Biochemist: The target is the crossover junction endodeoxyribonuclease RuvC: MSETVLGIDPGTQKAGFAVVEQTSSAPLIVGIERLDDLIDRVRQLLENYKVGAIALGRGTHANAVAQMLSSVNVPVHLIDEHETTWRARALYFADHPPRGWRRLIPLGLLLPPRPIDDYAAVLIARRFLEEMRSRI

The starting nanobody, numbered sequentially along its chain, is: QVQLVESGGGLVQPGGSLRLSCAASGFTFSKASMNWYRQVPGQGLEWVTSINDNDKKYYADSVKGRFTVSRDNPKSTVSLQMNSLKPEDTGVYYCMANSLVSKLGMHWGQGTQVTVSS

Structural biologist: All structures and outcomes here are computed predictions, unverified by measurement.

Biochemist: The first candidate carries N35Y and S50Y. Does binding go up, go down or stay flat?

Structural biologist: Down, by prediction. The binder's Asn35 in CDR1 and Ser50 in CDR2 only graze target His77 and Pro75, respectively. With both tyrosines, the nanobody has no reliable placement. Their combined bulk may be too much, but neither can be blamed individually. The starting design remains the parent.

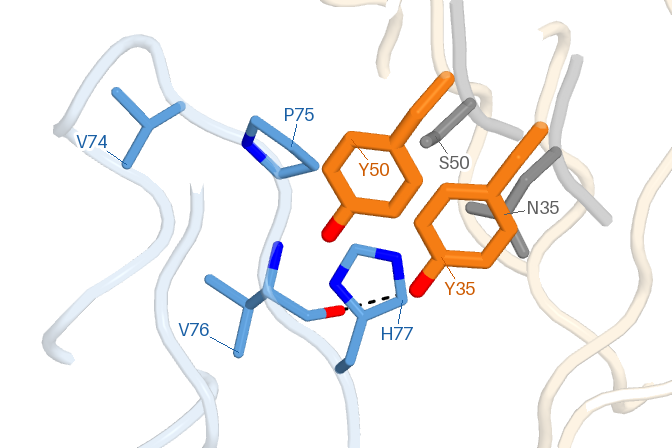
N35Y and S50Y beside target Val74 to His77, with old side chains gray, new ones orange and target residues blue. In every panel, a dashed line is a polar contact in that particular model; only those that persist from model to model count as bonds in the text.

Biochemist: True or false: with K31L, K57I and L104I, the binder no longer binds as well as the parent.

Structural biologist: False; it is predicted to bind about as well. None of these binder positions makes a consistent target contact before or after. Binder Lys56 now rests against target Ser70, without evident benefit, and the mutations are not kept.

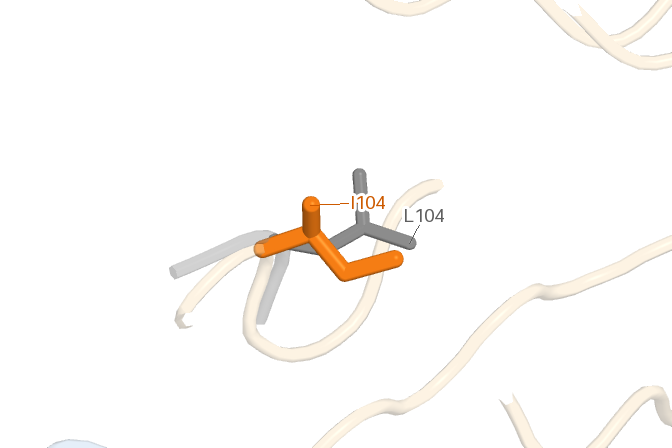
L104I, with no target residue near enough to draw.

Biochemist: Could you check whether M106L gives the target a stronger partner?

Structural biologist: Yes, a stronger predicted partner. Met106, in the binder's CDR3, lies against target Ile79, Phe128 and Glu131. Leucine keeps those contacts and adds target His77. Its branched, less flexible side chain probably fits this largely hydrophobic patch more snugly. This candidate becomes the parent.

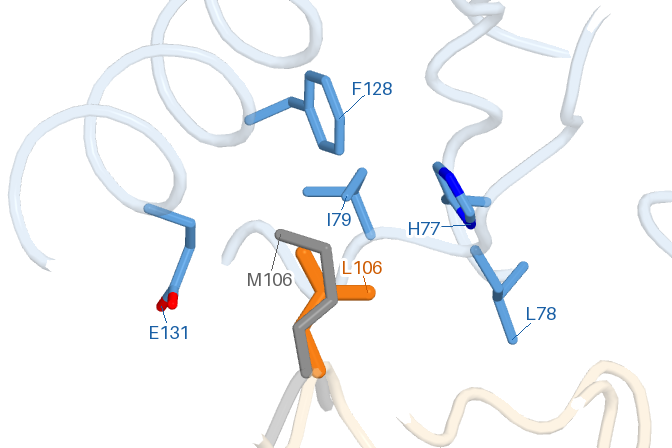
M106L among target His77, Leu78, Ile79, Phe128 and Glu131.

Biochemist: Hypothetically, would K103G make binding worse or better?

Structural biologist: Far worse, in the prediction. Binder Lys103 only brushes target Arg58 and Asp80, yet the glycine version has no dependable binding position. Such light contacts don't explain the loss, though glycine may loosen CDR3. The parent stays.

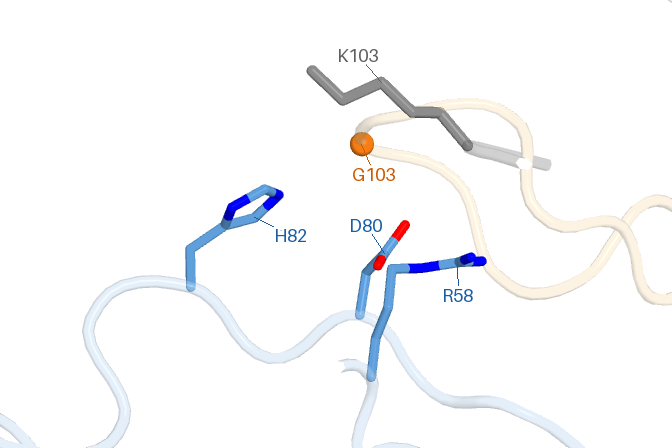
K103G laid onto the parent's pose, near target Arg58, Asp80 and His82.

Biochemist: Pick the word for binding with L106V: stronger or weaker?

Structural biologist: Weaker, by a large predicted margin. Binder Leu106 reaches target His77, Ile79, Phe128 and Glu131, whereas valine yields no convincing complex. Shorter and branched nearer the backbone, it probably cannot span that patch. Leucine is retained.

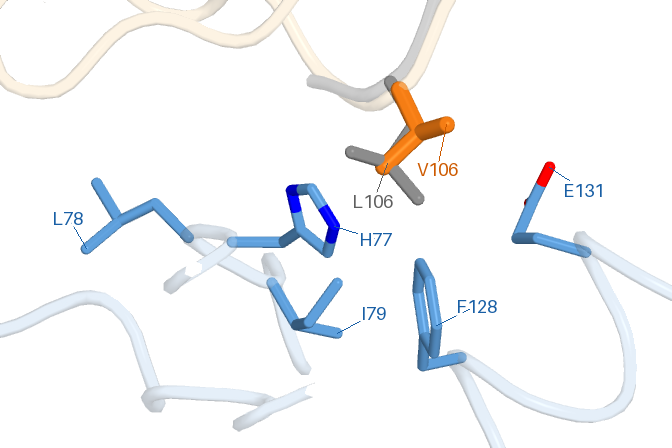
L106V with target His77, Leu78, Ile79, Phe128 and Glu131.

Biochemist: Up, down or flat: what do Y58W and S99N do to binding?

Structural biologist: Flat, as modelled. Binder Tyr58 hydrogen-bonds to the backbone of target Ser70. Tryptophan keeps that bond, leans on the same serine and adds a bond to target Val72's backbone. Binder position 99 trades a faint contact with target Leu78 for a backbone hydrogen bond to Arg58. Elsewhere, binder Tyr94 gains target Arg135 while binder Leu106 loses target His77. The changes may offset each other, and the parent stands.

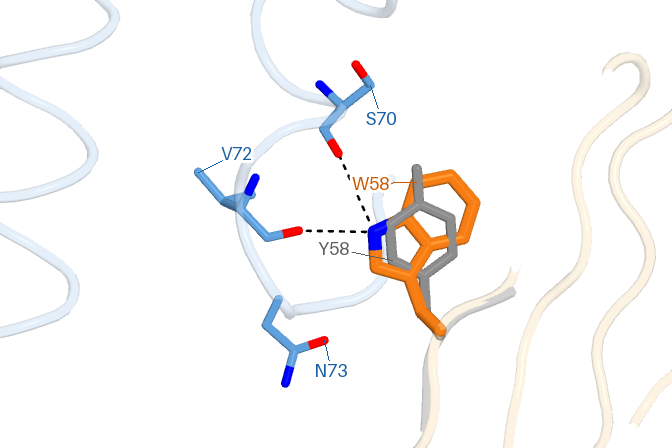
Y58W near target Ser70, Val72 and Asn73.

Biochemist: True or false: L106Y binds less well than the parent.

Structural biologist: True; it is expected to bind far less well. Leucine's fit against target His77, Ile79, Phe128 and Glu131 gives way to an uncertain placement. Tyrosine is probably too large or too polar. With valine also failing and methionine workable, the site seems to prefer a medium-sized hydrophobic residue, so leucine stays.

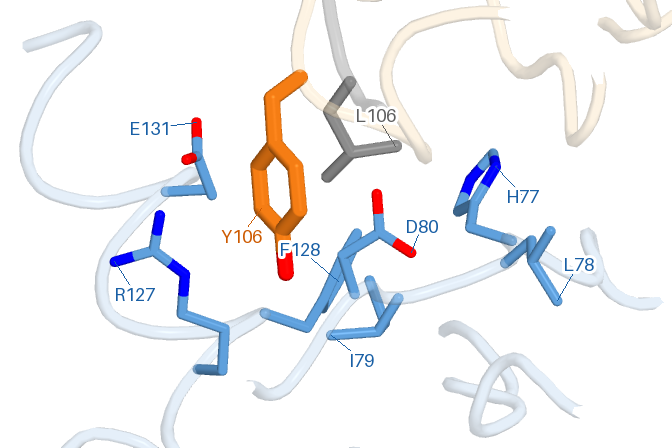
L106Y laid onto the parent's pose, amid target His77 to Asp80, Arg127, Phe128 and Glu131.

Biochemist: Do N35H, Y59F and L100K give the target a stronger partner than the parent?

Structural biologist: No, a weaker one by prediction, so they are dropped. In the parent, Asn35 skims target His77, Tyr59's backbone bonds to target Asn73, and Leu100 sits against target Ala66 and Leu78. The candidate cannot be placed with confidence. Lysine would bring charge to a hydrophobic spot near target Arg58, a plausible cost, but its effect isn't isolated.

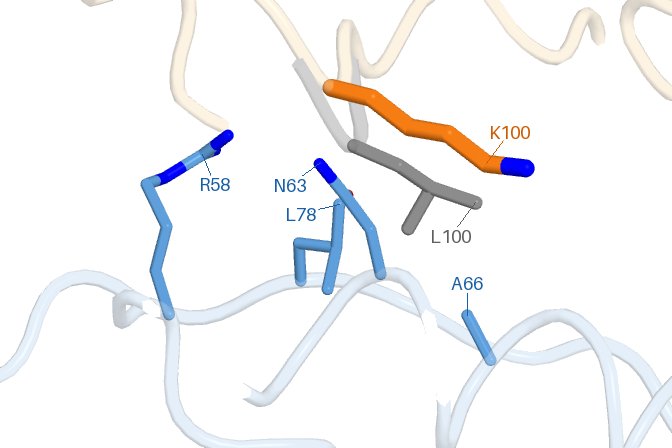
L100K near target Arg58, Asn63, Ala66 and Leu78.

Biochemist: Would L100I, S102L and G105P make this binder worse or better?

Structural biologist: Much worse, as computed. Of these CDR3 residues, Leu100 contacts target Ala66 and Leu78, Ser102 hardly reaches target Arg58, and Gly105 has no stable partner. No trustworthy complex emerges afterwards. Proline could distort the loop, though any of the mutations might contribute. The parent is unchanged.

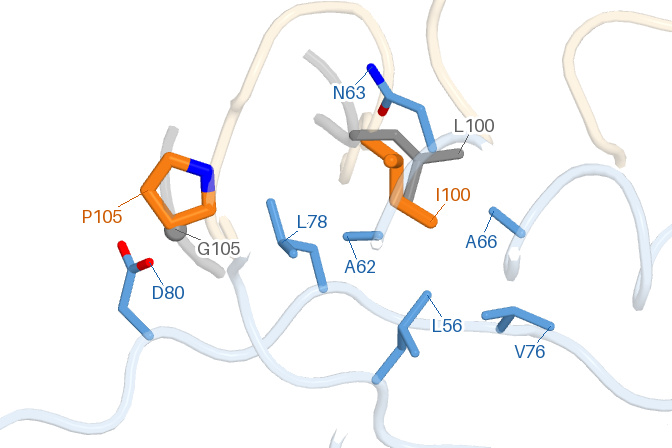
L100I and G105P with target residues including Ala66, Leu78 and Asp80.

Biochemist: Stronger or weaker with K56L, Y59L and L100S?

Structural biologist: Weaker, the prediction says. Binder position 56 loses its hydrogen bond to target Ser70's backbone, and position 59 loses its backbone bond to target Asn73. Binder Ser100 merely grazes target Arg58, giving up leucine's packing on Ala66 and Leu78. Binder Tyr94 gains target Arg135, apparently too little compensation, so nothing is carried forward.

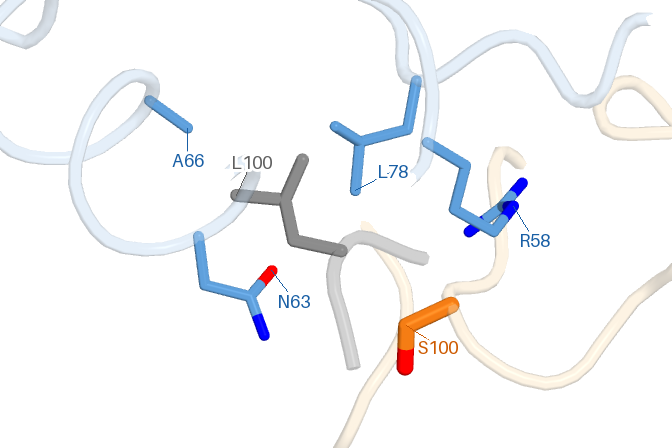
L100S beside target Arg58, Asn63, Ala66 and Leu78.

Biochemist: With L100I and L104S, is binding up, down or flat?

Structural biologist: Predicted binding is flat. Binder position 100 exchanges its packing on target Ala66 and Leu78 for a backbone hydrogen bond to Arg58, and binder Ser99 gains one too. Binder position 104 goes from brushing that arginine to bonding through its backbone to target Asp80, while binder Leu106 loses target His77. New polar contacts seem only to balance lost packing, and the parent remains.

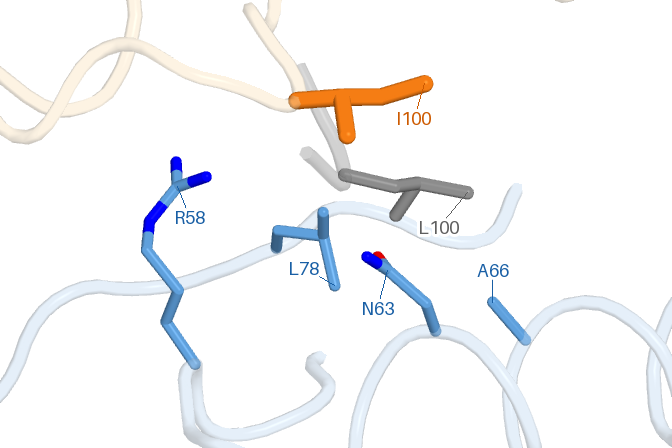
L100I with target Arg58, Asn63, Ala66 and Leu78.

Biochemist: True or false: N98Y with V101I falls short of the parent.

Structural biologist: True; modelled binding is far weaker, and both are discarded. Binder Asn98 nestles against target His77 and Leu78 and hydrogen-bonds to the latter's backbone, while binder Val101 makes no lasting contact. The candidate has no credible docking position. Losing that compact polar contact is the likelier cause, though the pair isn't separated.

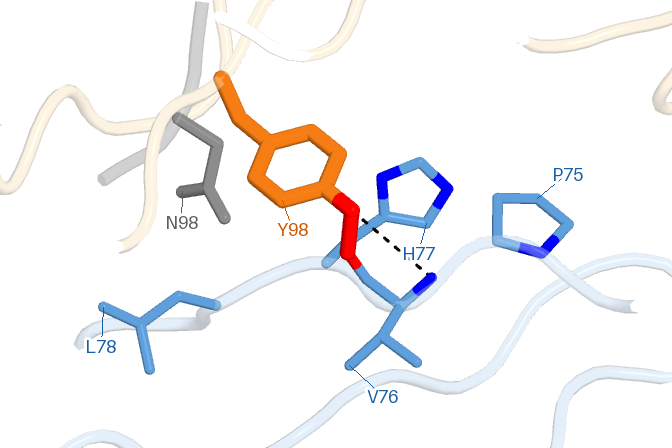
N98Y alongside target Pro75, Val76, His77 and Leu78.

Biochemist: Could you check whether L100F makes a stronger partner?

Structural biologist: No, a much weaker one is predicted. Binder Leu100 fits against target Ala66 and Leu78, but phenylalanine leaves the complex unresolved. Since isoleucine is tolerated in one combination, the rigid ring may simply need too much room. The parent keeps leucine.

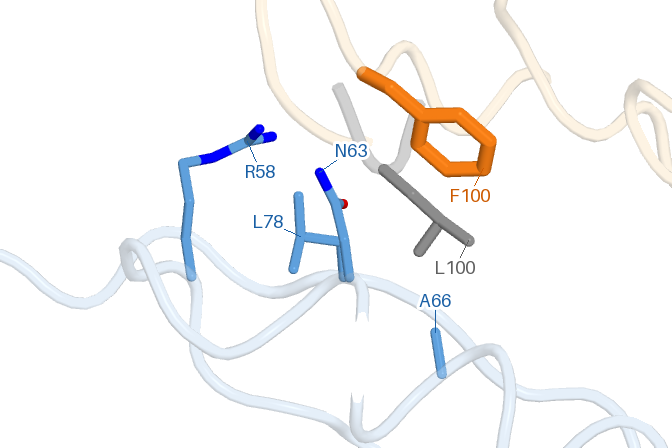
L100F laid onto the parent's pose, near target Arg58, Asn63, Ala66 and Leu78.

Biochemist: Hypothetically, would D53E, K103G and L104I together be worse or better?

Structural biologist: Far better in predicted binding, making this the new parent. Binder Leu104 only skims target Arg58, whereas Ile104 settles against target Ile79, Arg127 and Glu131 and forms a backbone-to-backbone hydrogen bond with Asp80. Binder Gly103 lightly touches that aspartate, and position 53 has no steady contact either way.

K103G alone is strongly unfavorable, and L104I makes no steady contact in the earlier candidate that retains Lys103 and Met106. Perhaps glycine lets the loop adopt a shape that isoleucine then anchors, although a contribution from D53E can't be excluded.

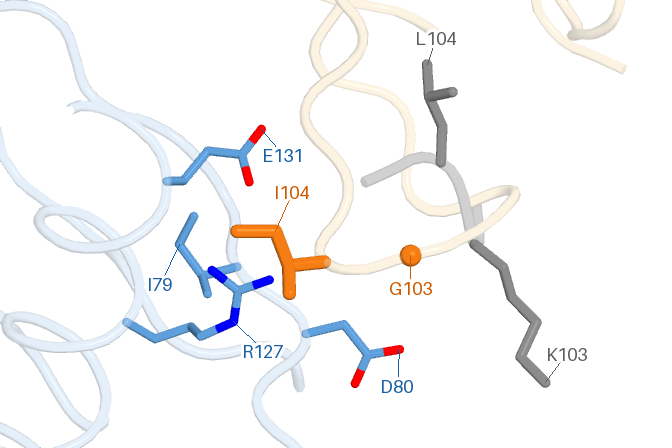
L104I and K103G, with the old binder laid onto the new pose, beside target Ile79, Asp80, Arg127 and Glu131.

Biochemist: Pick the word for N35Y with Y59F: stronger or weaker?

Structural biologist: Stronger, as predicted, and both are kept. Where binder Asn35 scarcely meets target His77, Tyr35 lies against Pro75 and His77 and hydrogen-bonds to Val76's backbone. Binder Phe59 makes a backbone bond to target Asn73, which Tyr59 only grazes in this parent, and binder Tyr37 gains packing on target His77. N35Y's earlier setback may therefore reflect S50Y or the different CDR3, but neither mutation here earns sole credit.

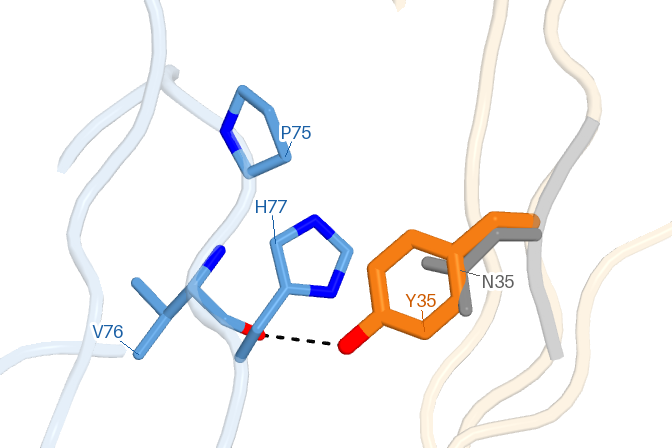
N35Y beside target Pro75, Val76 and His77.

Biochemist: Which design is best overall?

Structural biologist: This one, carrying N35Y, D53E, Y59F, K103G, L104I and M106L. It has a confidently modelled interface and is predicted to bind far better than the start. Its sequence is: QVQLVESGGGLVQPGGSLRLSCAASGFTFSKASMYWYRQVPGQGLEWVTSINENDKKYFADSVKGRFTVSRDNPKSTVSLQMNSLKPEDTGVYYCMANSLVSGIGLHWGQGTQVTVSS

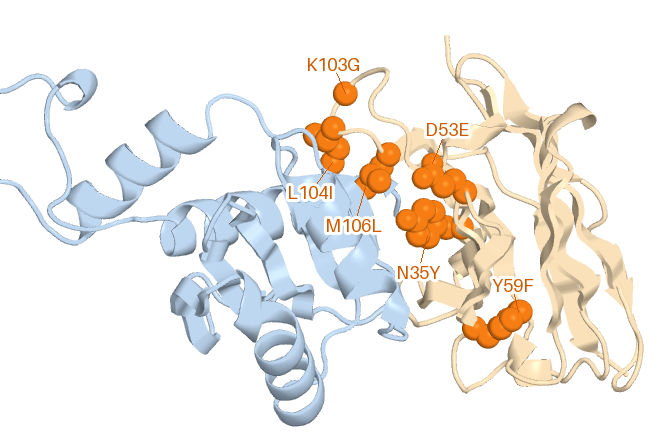
The whole final complex, with the target pale blue, the binder pale orange and side chains that differ from the start as orange spheres.

Biochemist: So what does this target want from a binder?

Structural biologist: The predictions favor covering the target's Val76 to Ile79 strand and the neighboring helix with close packing, supported by hydrogen bonds to the target backbone. On the binder, that means tyrosine at 35, a compact asparagine at 98, and medium-sized aliphatic residues: Leu100, Leu106, and Ile104 paired with Gly103.

Around them, the binder's framework residues Tyr37, Leu45, Trp47, Tyr94 and Trp108 supply aromatic and hydrophobic surfaces for target Pro75, His77, Met132 and Arg135. Binder Lys56, Tyr58 and the Phe59 backbone provide hydrogen bonds to target Ser70 and Asn73.

The predictions argue against valine or tyrosine at 106, phenylalanine at 100 and Gly103 on its own. Less certainly, because the mutations come in groups, they also disfavor a polar residue at 100 or a bulky one at 98.